# Mutating a helical minibinder against Agromyces YjbR

The target was a YjbR protein from an unclassified Agromyces, and the sequence used may represent just one domain of it.

Target sequence: MSFKDDLAAAKAAVAPAKSPVIEVAVHGKLHQVVFYRASSVDWSHAAMKHLPRMDVALDRKNGYDLAGVSREISAKYGRVLEGDVETQMPAEDWVDFWTVIAPASARDIEASVWHLHEFDAEREIEDAKKASKRRPVSRKKSG

Its binding site combined helical surface with exposed loop, where hydrophobic side chains sat among charged ones. The binder was a helical miniprotein of 80 residues.

Starting binder sequence: SEQIKSNKQFLKSLIEELDEKTPGLIKKMDAPEAEFYISVFEERLKQAEERLKESPPYAKEYKKMIKLFKKRIKEAKKEL

A model of the two together, with the target as the first chain:
Amino acid sequence: MSFKDDLAAAKAAVAPAKSPVIEVAVHGKLHQVVFYRASSVDWSHAAMKHLPRMDVALDRKNGYDLAGVSREISAKYGRVLEGDVETQMPAEDWVDFWTVIAPASARDIEASVWHLHEFDAEREIEDAKKASKRRPVSRKKSG
Amino acid sequence: SEQIKSNKQFLKSLIEELDEKTPGLIKKMDAPEAEFYISVFEERLKQAEERLKESPPYAKEYKKMIKLFKKRIKEAKKEL
């Protein structure tokens, strides 16, 4: 299967990758948010803007401020869920959202954003490697 | 202190990465590209200034970043 065929299949895909639903309290009421995976260009551009925090190990590993990047992509890739309905908020509403939620909730969202962009991408590569080692024959004799 | 030493080395490497080849790229930018890079360097400058206040062990490194980012902003504004 050629690279071009795989690229064409990816372009034809209907469902973009997104995070699990994340529950947060806002003014004592439960709300739900979800994030879509940003394009590689948008993610790279956000990462360029946000210098890593020296007291955060994950920032040093990644080379950027995950909190800053998460906030920057919110307007385009974040959604508020009300039942099955996703609503895209403007940037100023996201600023207010990030300001009012508890720090632990903010960290949970940031972790989900990181998993979607960095961890899941690494796992996708590893899964593809495992798939290329597994032959189409349904079973191999093993111990 | 070993963590501080490691972090200083990381910051020095980051400065080198941020400074590498940028001058040539700025000269080739059209106005929308220049506006984008100005926004990048302005955000980085704001952060470096805040970090300089917060992080005395890394003051030298952040001062170097501040000078670099101010220089890049001036260079990119010439392309507007």
């Amino acid at each position: 299967m050629s690279f071009k065929d795989d690229l064409a299949a990816a372009k034809a895909a209907v469902a973009p990758a997104k995070s699990p639903v994340i529950e947060v309290a806002v003014h004592g009421k439960l709300h739900q948010v979800v994030f879509y995976r940003a394009s590689s260009v948008d993610w790279s551009h956000a990462a360029m803007k946000h210098l890593p925090r020296m007291d955060v190990a994950l920032d040093r590993k990644n080379g950027y401020d995950l909190a800053g990047v998460s906030r920057e992509i919110s307007a385009k890739y974040g959604r508020v869920l009300e039942g099955d309905v996703e609503t895209q908020m403007p940037a100023e509403d996201w600023v207010d959202f990030w300001t009012v939620i508890a720090p632990a909730s903010a960290r949970d969202i940031e972790a989900s954003v990181w998993h979607l962009h960095e961890f899941d991408a690494e796992r996708e590569i590893e899964d593809a490697k495992k798939a290329s080692k597994r032959r189409p024959v349904s079973r191999k004799k093993s111990g | 202190s070993e963590q501080i030493k490691s972090n200083k080395q990381f910051l020095k490497s980051l400065i080198e990465e941020l400074d590498e080849k940028t001058p040539g790229l700025i000269k080739k930018m059209d106005a929308p590209e220049a506006e984008f890079y100005i926004s990048v360097f302005e955000e980085r400058l704001k952060q470096a200034e805040e970090r300089l206040k917060e992080s005395p062990p890394y003051a030298k490194e952040y001062k170097k970043m501040i000078k670099l980012f101010k220089k890049r902003i001036k260079e990119a504004k010439k392309e507007l």

The site centred on the target's H50 to D55 loop, flanked by helical residues including H45, M48, K49 and R60. All structures and binding effects here were predicted by computation, and none was measured experimentally. Each mutant was compared with the template, meaning the best design up to that point.

## R44->E and Q47->M

Both mutations fell on binder helix 3. R44 had hydrogen-bonded to the backbone of target M48 and leaned against L51, while Q47 had bonded to target H50 and the backbone of K49 and L51. The pair was predicted to be severely damaging. The mutant could not be placed reliably on the target, plausibly because neither glutamate nor methionine can donate a side-chain hydrogen bond to a backbone carbonyl.

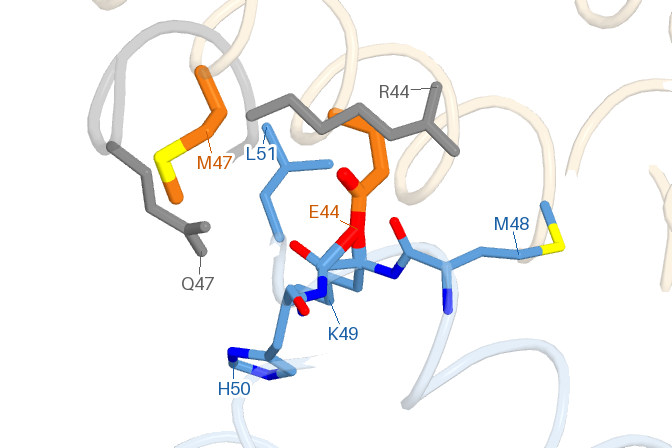
R44->E and Q47->M beside target M48, K49, H50 and L51, with old side chains gray, new ones orange and target residues blue. Throughout, dashed lines are the polar contacts of just the one model drawn; only those that persist from model to model count as bonds in the text.

## Q47->A and Y62->K

Binder Q47, with its hydrogen bonds to the target loop, was shortened to alanine, and Y62 on helix 4, which had only grazed target M54, became lysine. This mutant underperformed badly in silico. Its binding mode was uncertain. Removing the glutamine amide was a likely cause, although the lysine could have contributed.

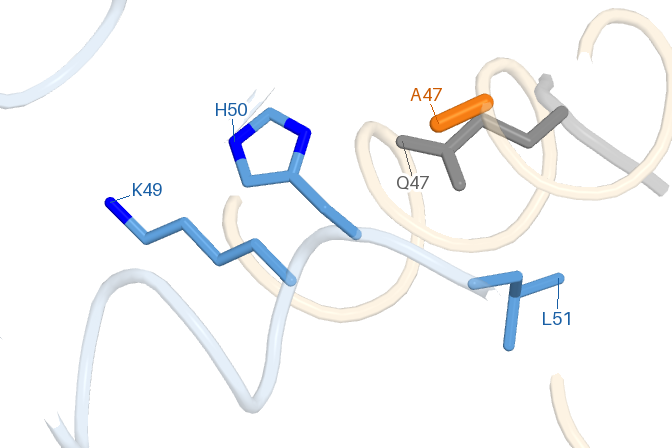
Q47->A near target K49, H50 and L51, with the mutant overlaid on the template's pose.

## L11->I and Y62->S

Binder L11 on helix 1 had rested against target M54, the same methionine that Y62 brushed. With isoleucine and serine in their places, the binder was predicted to bind more weakly. No dependable pose emerged. Both mutations reshaped the hydrophobic surroundings of M54, but their effects could not be separated.

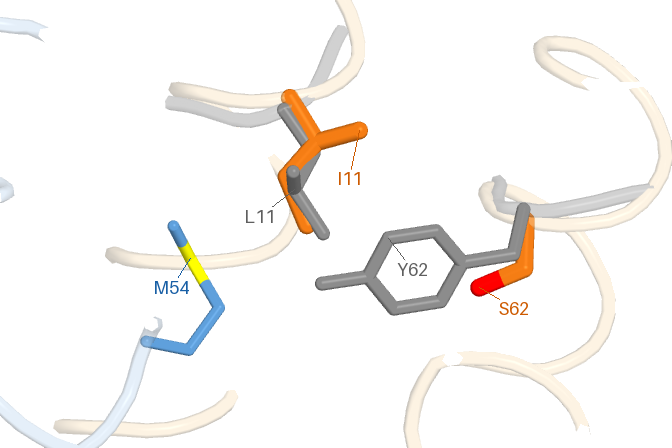
L11->I and Y62->S around target M54, with the mutant superposed on the template's pose.

## F36->D and R44->G

On binder helix 3, F36 had lain against target H45, and R44 had engaged the M48 backbone and L51. Replacing them was predicted to destabilize the complex greatly. The mutant found no well-defined position. It had given up two large interface side chains, and glycine may also have loosened the helix.

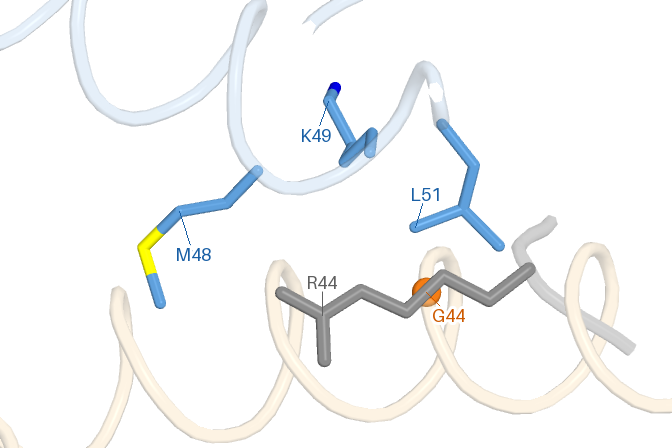
R44->G with target M48, K49 and L51.

## Q47->L

Here binder Q47 alone was changed, exchanging the amide that bonded to target K49, H50 and L51 for a hydrocarbon group of similar size. The mutant underperformed in silico. Leucine still touched H50 but made none of the hydrogen bonds, suggesting that filling the space was not enough and the polar tip mattered.

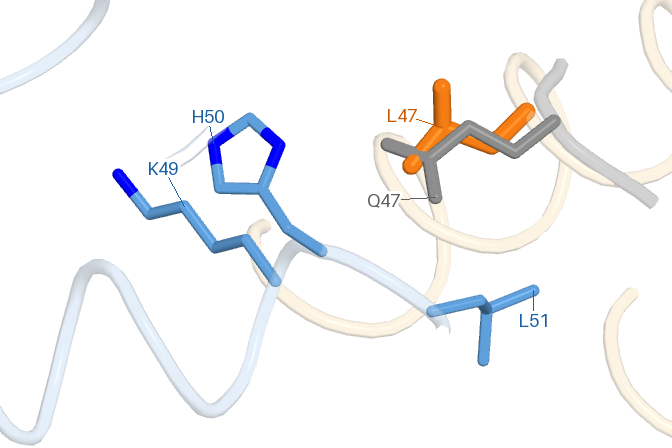
Q47->L against target K49, H50 and L51.

## L14->Q and V40->Q

Binder L14 on helix 1 had made no consistent target contact, whereas V40 on helix 3 had nestled against target M48 and K49. Turning both into glutamine was predicted to be highly damaging. No convincing arrangement of the complex remained. The polar amides may have disturbed the hydrophobic patch at M48, the binder's own core, or both.

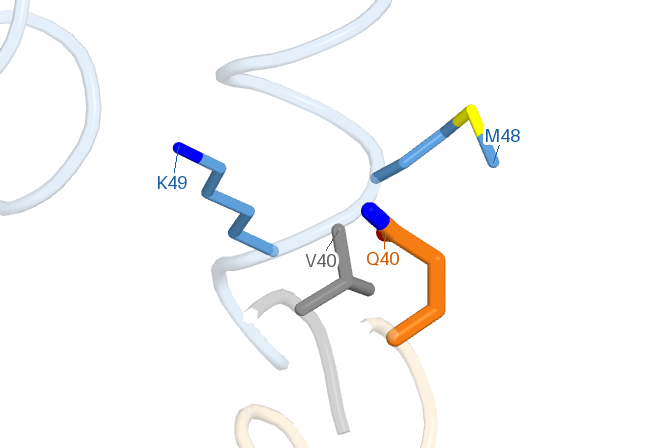
V40->Q next to target M48 and K49.

## G24->Q

G24, on binder helix 2, had no persistent contact with the target. Glutamine there was predicted to be advantageous, and the mutant became the template. Q24 also stayed clear of the target, but binder M65 now reached target L51. Glutamine favors helices more than glycine does, so the benefit may have come indirectly from a steadier fold.

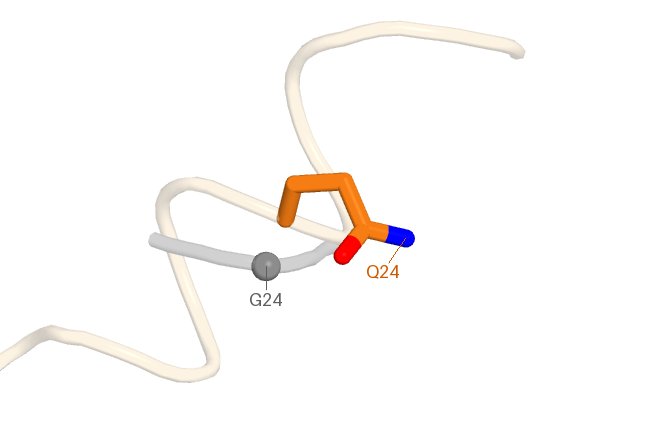
G24->Q with the old binder overlaid on the new pose and no target residue near enough to draw.

## K21->E and E33->P

Binder K21 and E33 both sat in loops, and neither had engaged the target consistently. The double mutant outperformed the template in silico and replaced it. E21 skimmed target M48, while P33 remained off the interface. Binder F10 gained target R60 and L14 gained P52, but N7 lost a bond to the M54 backbone, Y37 left M48 and R51 left R53. Proline may have stiffened its loop, though this mixed exchange of contacts offered no clear explanation.

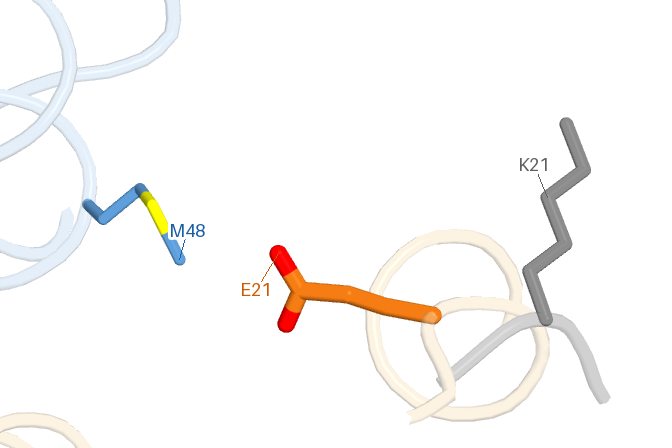
K21->E near target M48, with the old binder superposed on the new pose.

## F10->Y and L11->A

On binder helix 1, F10 had spanned target P52, M54 and R60, and L11 had contacted M54. With tyrosine and alanine, the mutant was predicted to bind more tightly, so both were carried forward. Each new residue kept its predecessor's partners. Binder N7 regained its bond to the M54 backbone and met R60, and R51 returned to target R53. The smaller alanine may have let the helix settle better, but neither mutation could be credited alone.

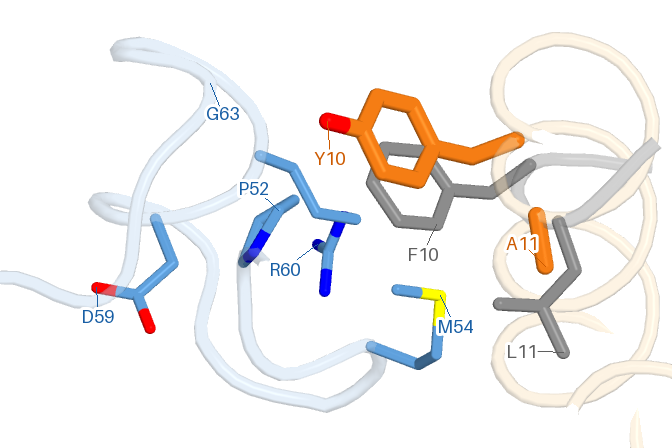
F10->Y and L11->A among target P52, M54, D59, R60 and G63.

## R44->W

Binder R44, which bonded to the target M48 backbone and lay along L51, became tryptophan. The mutation was predicted to destabilize the complex and was not kept. W44 preserved both interactions and added K49, yet binder E43 lost target K49 and Q47 lost its hydrogen bond to H50. Arginine's long, flexible hydrogen-bond donor probably suited this spot better than a rigid ring that unsettled its neighbors.

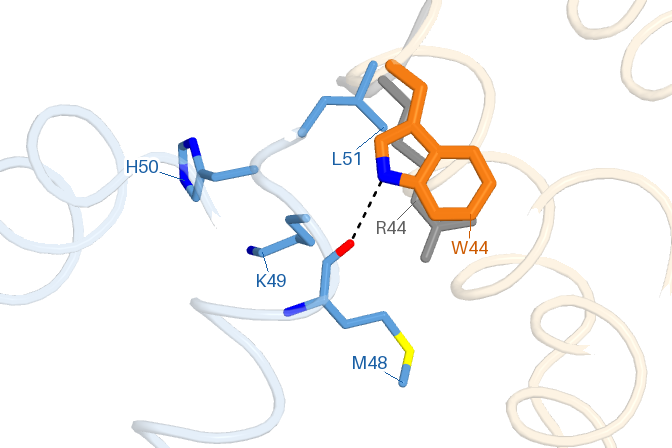
R44->W alongside target M48, K49, H50 and L51.

## Y10->F and R44->W

Binder Y10, lying across target P52, M54 and R60, reverted to phenylalanine, while tryptophan again replaced R44 at target M48 and L51. The combination underperformed in silico. F10 retained the tyrosine's partners, but the same E43 and Q47 interactions vanished, as did the contact of binder F36 with target H45. Since tryptophan had been unfavorable by itself, this said little about the tyrosine hydroxyl.

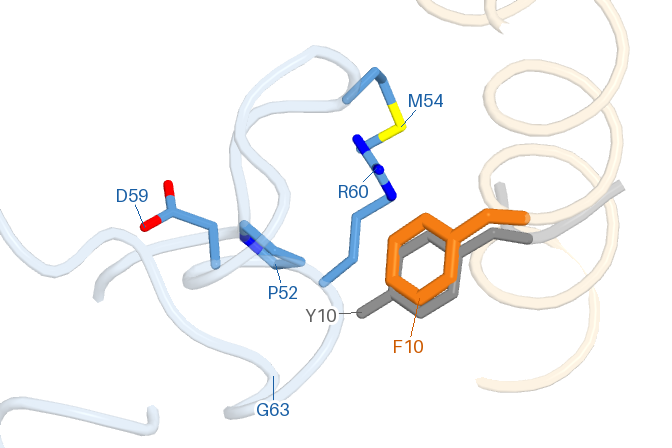
Y10->F with target P52, M54, D59, R60 and G63.

## R51->K and F69->I

In the template, R51 on binder helix 3 bonded to the backbone of target L51 and P52, lay against L51 and R53, and formed a salt bridge with D65. F69 on helix 4 also contacted target L51. The mutant was predicted to bind far more weakly. Lysine held only the salt bridge, isoleucine scarcely reached L51, and binder Q47 lost its bonds to the target backbone. Positive charge apparently could not replace arginine's branched donor group, although the lost ring may have shared the blame.

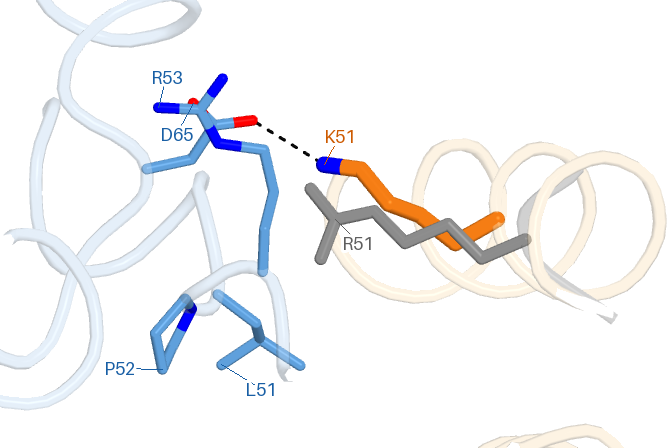
R51->K facing target L51, P52, R53 and D65.

## Y10->S

Serine replaced binder Y10, keeping a hydroxyl but removing the ring that covered target P52, M54 and R60. This single mutation was predicted to be very damaging. S10 only brushed R60, and binder N7 and A11 both lost M54. The aromatic ring, shared by tyrosine and phenylalanine, seemed to hold helix 1 against the loop.

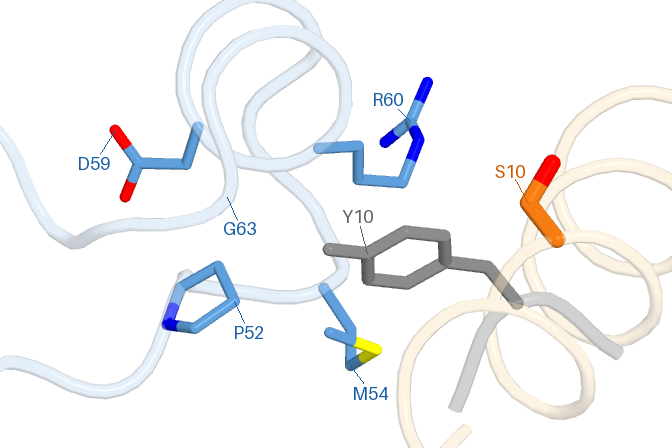
Y10->S near target P52, M54, D59, R60 and G63.

## Q47->G and M65->N

Binder Q47 had been hydrogen-bonded to target K49, H50 and L51, while M65 on helix 4 lightly touched L51 and M54. The template outperformed this mutant in silico. Glycine made no lasting contact, and asparagine just grazed M54. Helix 1 also rearranged its contacts, with Y10 leaving target P52 and bonding to the R60 backbone. The result fitted a need for the glutamine amide, without isolating it.

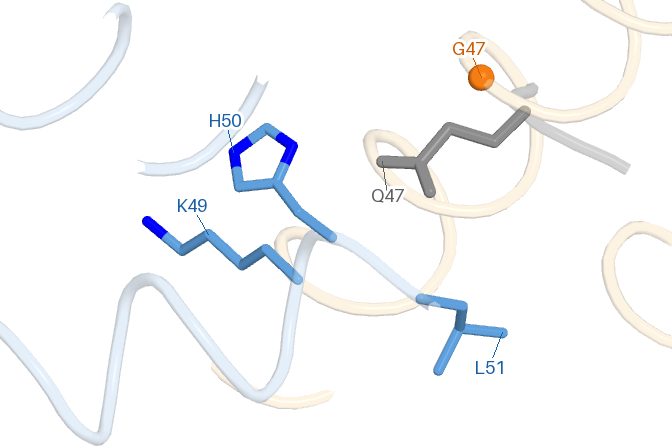
Q47->G beside target K49, H50 and L51.

## Y62->F and F69->I

On binder helix 4, Y62 now sat against target M54, and F69 against L51. Mutating both was predicted to weaken binding. F62 maintained the M54 contact, but I69 no longer held L51, and binder N7 lost target R60. Isoleucine was probably too short to stand in for the ring, though the missing tyrosine hydroxyl might also have mattered.

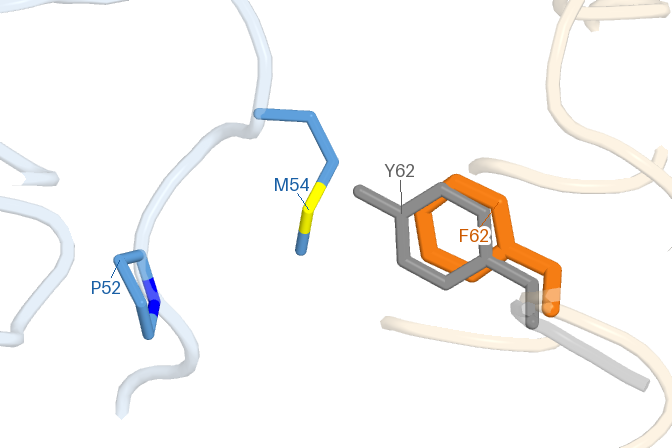
Y62->F next to target P52 and M54.

## Q3->F

Q3, near the start of binder helix 1, had made only glancing contact with target R60. Phenylalanine there underperformed by a wide margin in silico. F3 had no stable target partner, and binder Y58 picked up target D55. These small changes did not account for so large an effect.

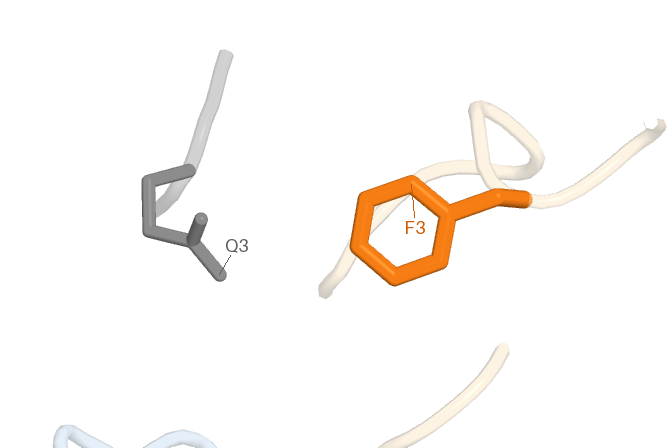
Q3->F with the old binder overlaid on the new pose and no target residue close enough to show.

## The best design and what the target favors

The best design carried F10->Y, L11->A, K21->E, G24->Q and E33->P. It far outperformed the starting binder in silico, and its interface was predicted with confidence.

Final binder sequence: SEQIKSNKQYAKSLIEELDEETPQLIKKMDAPPAEFYISVFEERLKQAEERLKESPPYAKEYKKMIKLFKKRIKEAKKEL

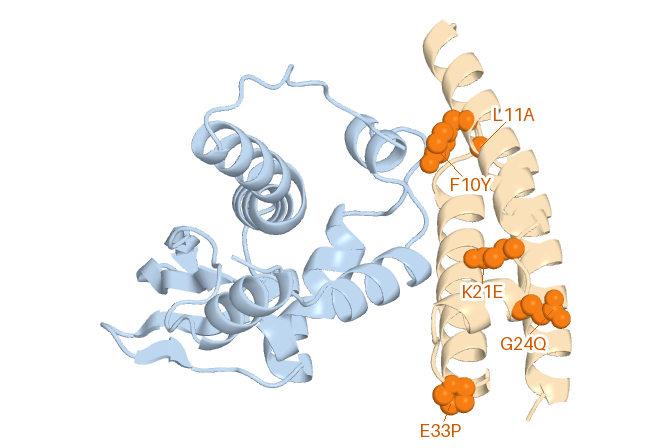
The whole final complex, with the target pale blue, the binder pale orange and side chains that differ from the start as orange spheres.

The predictions favored a binder that combined hydrogen bonds to the target's exposed backbone with hydrophobic cover for its side chains. On binder helix 3, that meant arginine at 44, glutamine at 47 and arginine at 51, bonding along target M48 to P52, with R51 also pairing with D65. Position 47 appeared to need its amide, and position 44 did better with arginine than with a bulky ring.

Around target P52, M54 and R60, the predictions favored an aromatic ring at binder position 10, supported by N7, with room for alanine at 11. Binder Y58 and Y62 flanked M54, F69 covered target L51, and I26, F36 and V40 met M48, though none of these was tested alone. Off the interface, glutamine was preferred to glycine at 24, and E21 with P33 helped as a pair. The changes to avoid were stripping hydrogen-bond donors from helix 3, shrinking the ring at 10, placing phenylalanine at 3 and, less certainly, shortening F69 or making the hydrophobic contacts polar.